Refining a minibinder against very short patch repair endonuclease

A tryptophan set in a loop, directly beside a phenylalanine, marked the site on the very short patch repair endonuclease of Enterobacterales. Lysines and arginines surrounded this aromatic pair, and the starting design, an acidic minibinder of 91 residues, met the surface with three helices.

Target sequence: MADVHSSAIRSKNMKAIRNCDTAIEIKLAAILEDAGFQFRTQVKELPGKPDFVIDEYRKIIFTHGCFWHHHECYLFKVPMTRTEFWMNKLGKNVLRDIAINEKLRSDGWHVMVIWECAIKGRFRLPAQELSERIEEWICAGSGSVEIDTKGIHNKNV

Starting binder sequence: MSDEEEKKEEIEELADELEDQADLLEDLAYEVMEDDDDDEDKKYMAEAFLEFLLDFYKLLQKFEKLDPSGFDKYLKEYEKFMKLYEELAKQ

Co-folded model of the target and the binder:
């Protein structure tokens, strides 16, 4: 039988880790607020539960962890232990991400994915560059794009 | 390049690797908390966390030999992740 105390302790310890990811969300929210955009956060009723929705421009922004979403960058490593399990699990996540993007696009949304490596870590984009690329895309961009350590890119889908 | 400059570059590279590995550990830990997986998947996630934690420890050992004065920062990170692993392993 699983230890109930162990599960509760795990939740508390994991919340301490989430403080770092909350900082990413706070940083992006500050960018959107400073630019004067109205937005919703953690929008659970939309496919993929987007982190940010800018309704006026029909724009959606996701932030993606590089490990969990299989971003081919320096922050991604395939575990050597149970590699087949991990390749299958991460592959399913990639397929889910593609399906979510297609659903949102078919509903008339424009979608940006910002990879964690572009926001934190040692190759992250300069704060001003990140802000400018986001503002420019919200105001004048379209389609599906992503931001990584090399800047903003169109996704061919 | 002088030996002193070469050592500084090696220390900076190790610090970069430690910071990258810590970011990976944090990302994995966050996904375990957010994931609605069954008990078997959670065990595999704890196994991957341990694997990446051992990689961090190996880098930490190298760092200690090169820059003992800068070691405490990363030792605190290791101790944090070790405590998290101990909680994950109790699942």
């Amino acid at each position: 039988m699983a230890d109930v105390h162990s599960s509760a302790i795990r939740s508390k310890n994991m919340k301490a880790i989430r403080n770092c990811d909350t900082a990413i969300e706070i940083k992006l929210a500050a960018i959107l607020e400073d630019a004067g955009f109205q937005f919703r956060t953690q929008v659970k009723e939309l496919p993929g539960k987007p982190d940010f929705v800018i309704d006026e421009y029909r724009k959606i922004i996701f932030t993606h962890g590089c490990f969990w979403h299989h971003h081919e960058c320096y922050l991604f490593k395939v575990p050597m232990t149970r590699t087949e399990f991990w390749m299958n699990k991460l592959g399913k996540n990639v397929l889910r991400d593609i399906a979510i993007n297609e659903k949102l696009r078919s509903d008339g949304w424009h979608v940006m994915v910002i990879w964690e490596c572009a926001i934190k870590g040692r190759f992250r984009l300069p704060a001003q560059e990140l802000s400018e690329r986001i503002e420019e895309w919200i105001c004048a961009g379209s389609g599906s794009v992503e931001i990584d350590t090399k800047g903003i890119h169109n996704k061919n889908v | 390049m002088s030996d002193e400059e070469e050592k500084k570059e090696e220390i900076e590279e190790l610090a970069d690797e430690l910071e990258d590995q810590a970011d990976l550990l944090e990302d994995l830990a966050y996904e375990v908390m957010e994931d609605d997986d069954d008990d078997e998947d959670k065990k595999y996630m704890a196994e991957a966390f341990l694997e990446f934690l051992l990689d961090f420890y190996k880098l930490l050992q190298k760092f200690e030999k090169l820059d003992p004065s800068g070691f405490d920062k990363y030792l605190k990170e290791y101790e944090k992740f070790m405590k998290l692993y101990e909680e994950l392993a109790k699942q």

Binder helix 1 lay across target F67 and W68, helix 2 followed the target from K77 to K89, and helix 3 reached target N13, M14 and I17. Every structure and effect on binding described here was a model's prediction, presumably a reasonable guess, and none was measured. Each mutant was compared with the reference, the best design up to that point.

1. Consider L24M, in helix 1, where the leucine had rested against target F67 and K77. Relative to the reference, the predicted affinity was neither raised nor lowered. The methionine kept target K77 and exchanged F67 for L75, suggesting that one nonpolar contact made up for another. The starting design remained the reference.

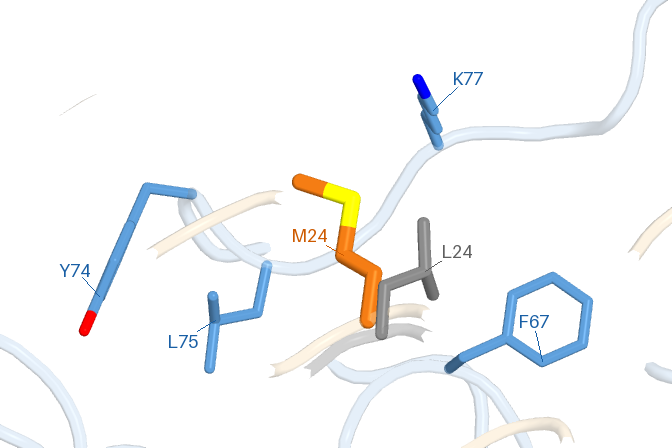
Binder swap L24M, with the old side chain in gray, the new one in orange, and target F67, Y74, L75 and K77 in blue. In every panel, a dashed line is a polar contact in that particular model; the text follows the consensus of the predictions, so the two can differ.

2. The swap Q91F changed the binder's last residue, which had only grazed target S7. It was evaluated for its effect on binding, and the computed call was neutral. The phenylalanine found no lasting partner on the target, so its added nonpolar surface apparently went unused. The glutamine was kept.

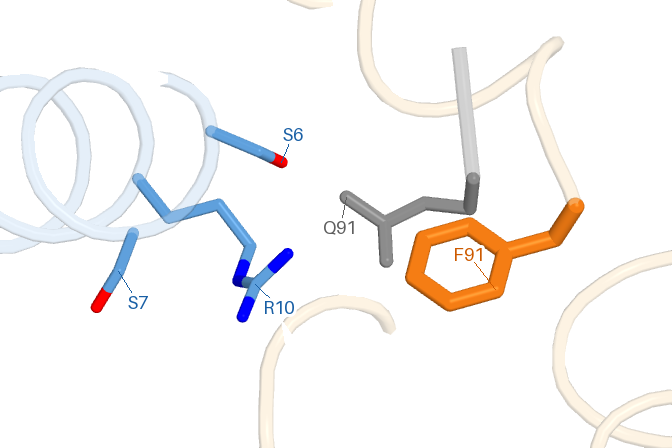
Binder swap Q91F, with target S6, S7 and R10.

3. The swap E51M replaced a helix 2 glutamate that had lain against target P79 and M80, hydrogen bonding to the backbone of M80 and T81 and to the T81 side chain. The mutant was predicted to be a far poorer binder than the reference and was dropped. It could not be placed on the target with confidence. A carboxylate readily accepts hydrogen bonds from backbone amides and hydroxyls, and methionine presumably could not supply this anchor.

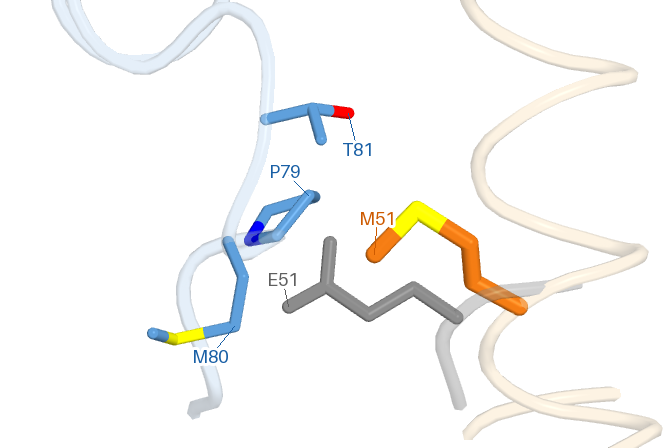
Binder swap E51M, with target P79, M80 and T81.

4. Consider A48Q, a turn earlier in helix 2, where the alanine had nestled against target P79 and W86. The modelled affinity was greatly lowered, and the swap was discarded. No reliable arrangement of the complex emerged. The likely cause was crowding, since glutamine is much longer than alanine and also brought a polar amide to a nonpolar spot.

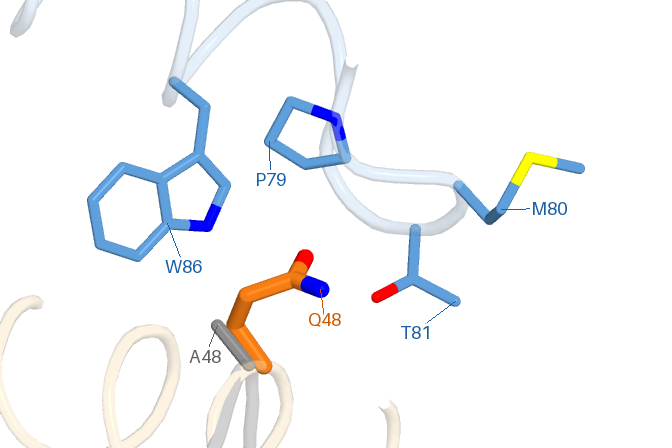
Binder swap A48Q, with target P79, M80, T81 and W86.

5. The swap E87Y altered a helix 3 residue that had brushed target I9, R10 and N13. Its predicted effect on binding was neutral, and the reference stood. The tyrosine settled against target R10, but this contact at the edge of the site seemed to add little.

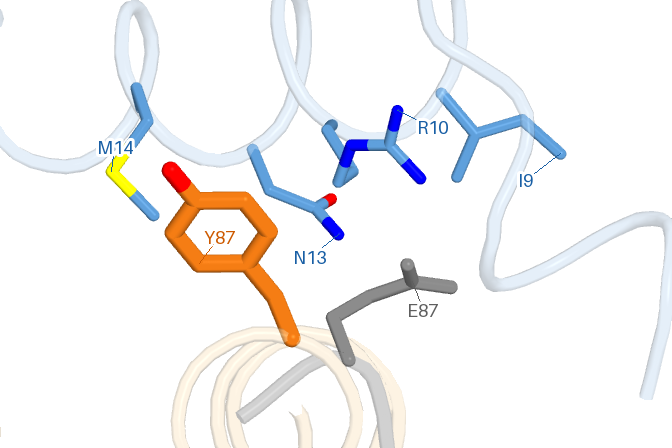
Binder swap E87Y, with target I9, R10, N13 and M14.

6. The swaps D27S and K80M came together. In helix 1, D27 had hydrogen bonded to the backbone of target C66 while lying near the like charge of target E116; in helix 3, K80 had made no consistent contact. The mutant was predicted to be a better binder and became the reference. Binder S27 hydrogen bonded to target E116, and binder M80 leaned on target N13. Trading repulsion for a hydrogen bond was a plausible source of the gain, but neither swap was tested alone.

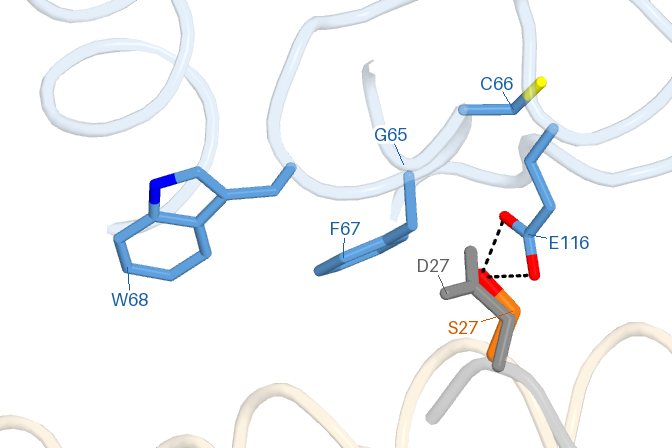
Binder swap D27S, with target C66, F67, W68 and E116.

7. Consider M33F, late in helix 1, where the methionine had touched target M14, I17 and R18. The expected affinity was about that of the new reference, so the swap was not kept. The phenylalanine held target I17 and R18 but lost M14, and the ring evidently offered no advantage over the flexible chain.

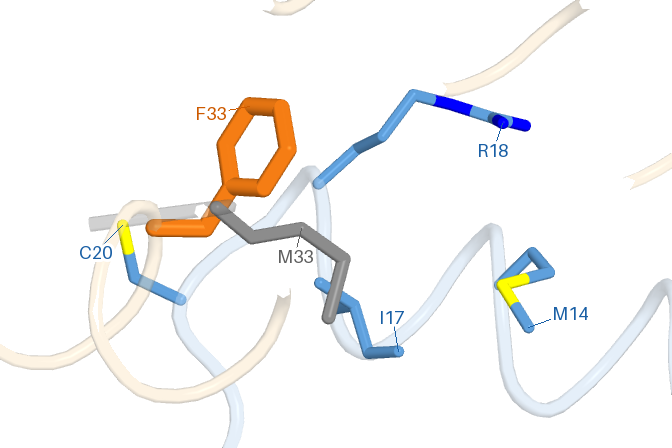
Binder swap M33F, with target M14, I17, R18 and C20.

8. The swap F52R removed a helix 2 ring that had rested on target K77 and P79. The computed call was neutral, and the phenylalanine stayed. The arginine lay against target K77 despite their like charges, while binder Q21, L24 and D55 lost their contacts with that lysine. New contacts elsewhere, binder M45 with target F67 and a salt bridge from binder E87 to target R18, may have compensated.

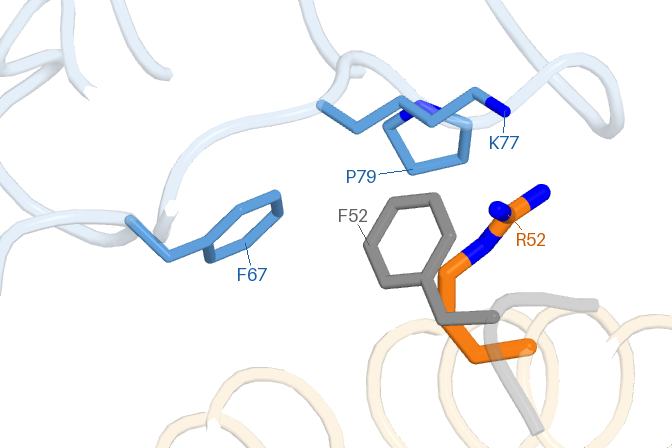
Binder swap F52R, with target F67, K77 and P79.

9. The swaps E26K and E47K each reversed a charge. In helix 1, E26 had skimmed target I17 and K120; in helix 2, E47 had packed and formed a salt bridge with target R82. The mutant was modelled as a poorer binder and was set aside. Binder K26 just reached target I17, K47 moved to target T81, and the binder shifted, losing the salt bridge from its D16 to target R122. Added positive charge probably suited this basic surface badly, though the blame could not be divided between the swaps.

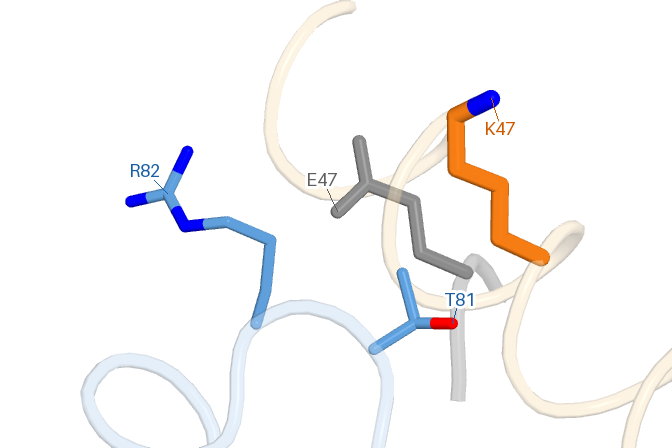
Binder swap E47K, with target T81 and R82.

10. Consider E31K with K83R. In helix 1, E31 had lain against target W68, and in helix 3, K83 had grazed target R10. The predicted affinity was essentially unchanged, and neither swap was retained. Binder K31 still lay against target W68, while R83 only brushed target I9. The tryptophan perhaps needed just the methylene groups that glutamate and lysine share.

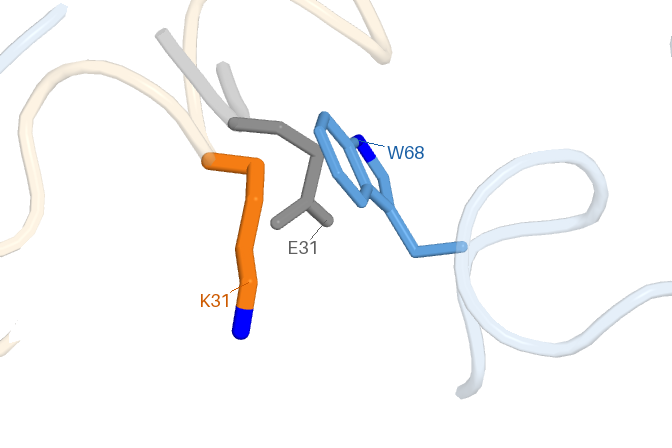
Binder swap E31K, with target W68.

11. The swap D23I replaced a helix 1 aspartate that, in the reference, had packed and hydrogen bonded with target Y74 and hydrogen bonded to the backbone of target R122. The modelled effect on binding was neutral, leaving the reference in place. The isoleucine leaned on target E116 and K120, and this packing may have offset the lost polar contacts.

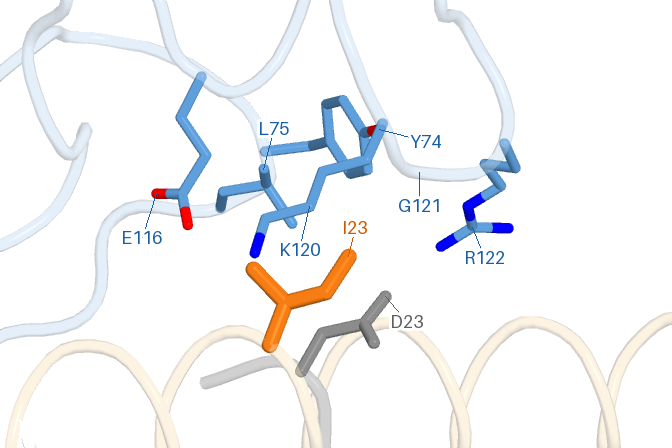
Binder swap D23I, with target Y74, E116, K120 and R122.

12. The swaps A48S and E51K were combined in helix 2. The alanine had sat against target P79 and W86, and the glutamate had held the target loop from P79 to T81 by packing and hydrogen bonds. The mutant was expected to be a much poorer binder and was rejected. No trustworthy placement on the target was found. Lysine cannot accept the hydrogen bonds that glutamate did, which, given the E51M result, could have explained the loss; the serine's share remained unknown.

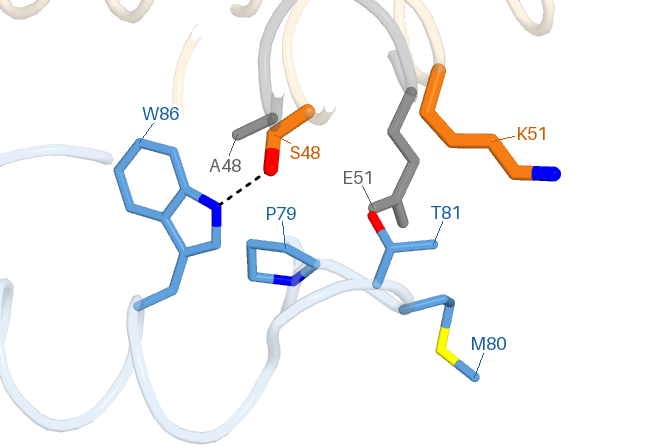
Binder swaps E51K and A48S, with target P79, M80, T81 and W86.

13. Consider Y44H, in helix 2, where the tyrosine had rested against target R82 and F85. The computed affinity was neither raised nor lowered, and the tyrosine was kept. The histidine preserved those contacts, reached target W86 and hydrogen bonded to target R82. The contacts did not explain why these additions brought no gain.

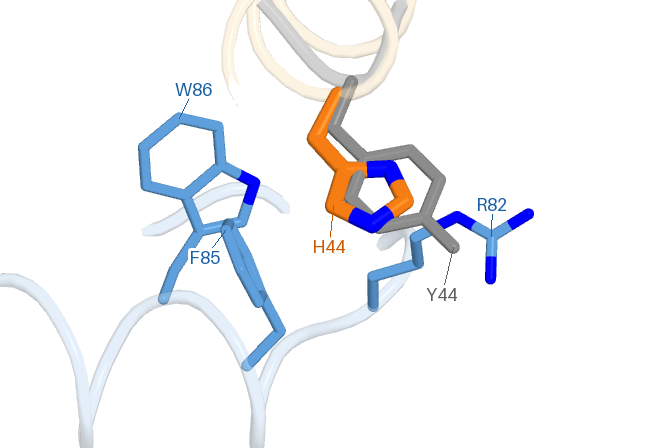
Binder swap Y44H, with target R82, F85 and W86.

14. The swap L28I moved the branch point of a helix 1 side chain that had touched target F67. The computed call on binding was favorable, and the mutant became the reference. The isoleucine met target W68 and the binder repositioned. Salt bridges formed from binder E13 to target R122 and from binder D20 to target K120, while that from binder D16 to target R122 broke. The new shape may have seated the helix better on the aromatic pair.

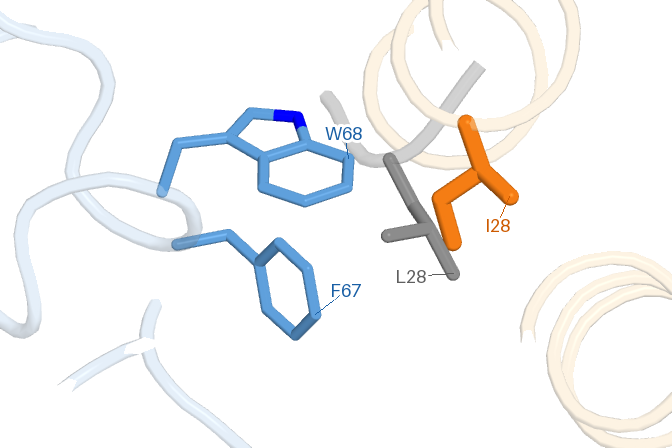
Binder swap L28I, with target F67 and W68.

15. The swap A48G removed the helix 2 methyl group that had pressed on target P79 and W86. The mutant was predicted to bind better than the reference and took its place. The glycine made only faint contact with those residues, while binder M45 gained contact with target F85. Glycine usually costs helix stability, but here it may have let the helix settle more snugly, a reading consistent with the large predicted loss for glutamine.

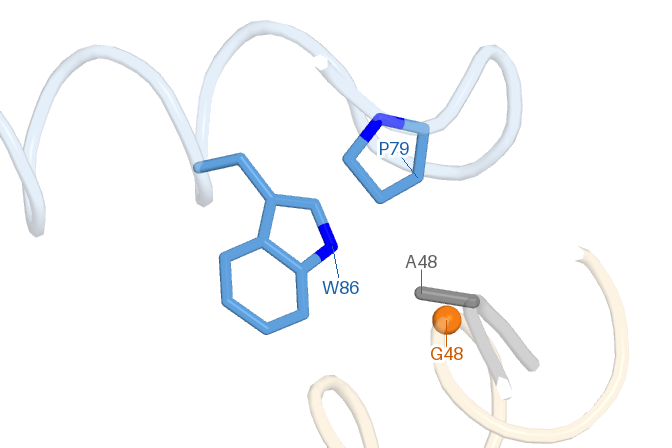
Binder swap A48G, with target P79 and W86.

16. Consider E34Y with E47Q. Binder E34, in a loop, had had no regular target partner, whereas E47 in helix 2 had formed a salt bridge with target R82. The predicted affinity stayed level with the reference, and neither swap was adopted. The tyrosine reached target M14, and the glutamine only skimmed target T81 and R82. Either a gain and a loss cancelled, or neither contact mattered much.

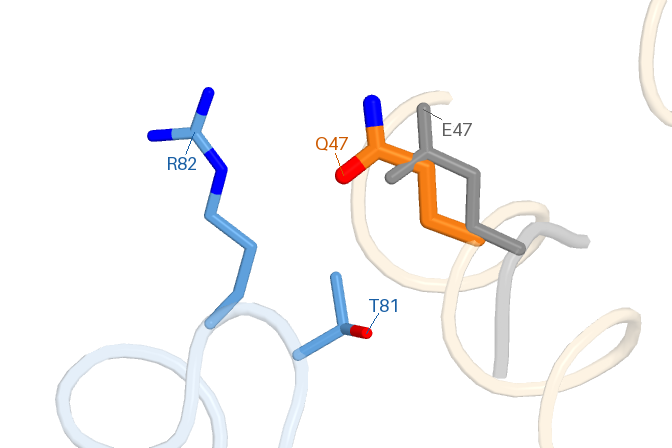
Binder swap E47Q, with target T81 and R82.

The best design was mutant 15, which carried D27S, L28I, A48G and K80M. It was predicted to bind far better than the starting design, and its interface was modelled with confidence.

Final binder sequence: MSDEEEKKEEIEELADELEDQADLLESIAYEVMEDDDDDEDKKYMAEGFLEFLLDFYKLLQKFEKLDPSGFDKYLKEYEMFMKLYEELAKQ

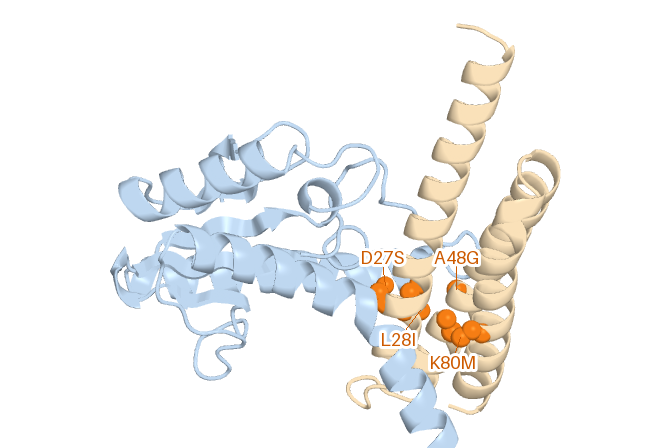
The whole final complex, with the target in pale blue, the binder in pale orange and the side chains that differ from the start as orange spheres.

The predictions favored, above all, a close fit between helix 2 and the target segment from P79 to W86. This meant glutamate at binder position 51, to hydrogen bond with target M80 and T81, and minimal bulk at position 48, with glycine preferred to alanine. Binder Y44, M45 and F52 supplied the surrounding packing, although histidine at 44 and arginine at 52 were tolerated.

In helix 1, the predictions favored nonpolar side chains over target F67 and W68: leucine or methionine at binder position 24, and isoleucine rather than leucine at 28. A small, neutral serine at 27, which hydrogen bonded to target W68 in the final model, was favored together with methionine at binder position 80. Around this core, binder D20 and D23 paired with target K120, D37 with target K89, and E47 with target R82, while extra aromatic rings at the margins brought no predicted gain. The changes to avoid were losing the carboxylate at binder position 51, placing a long side chain at 48, and turning positions 26 and 47 positive together.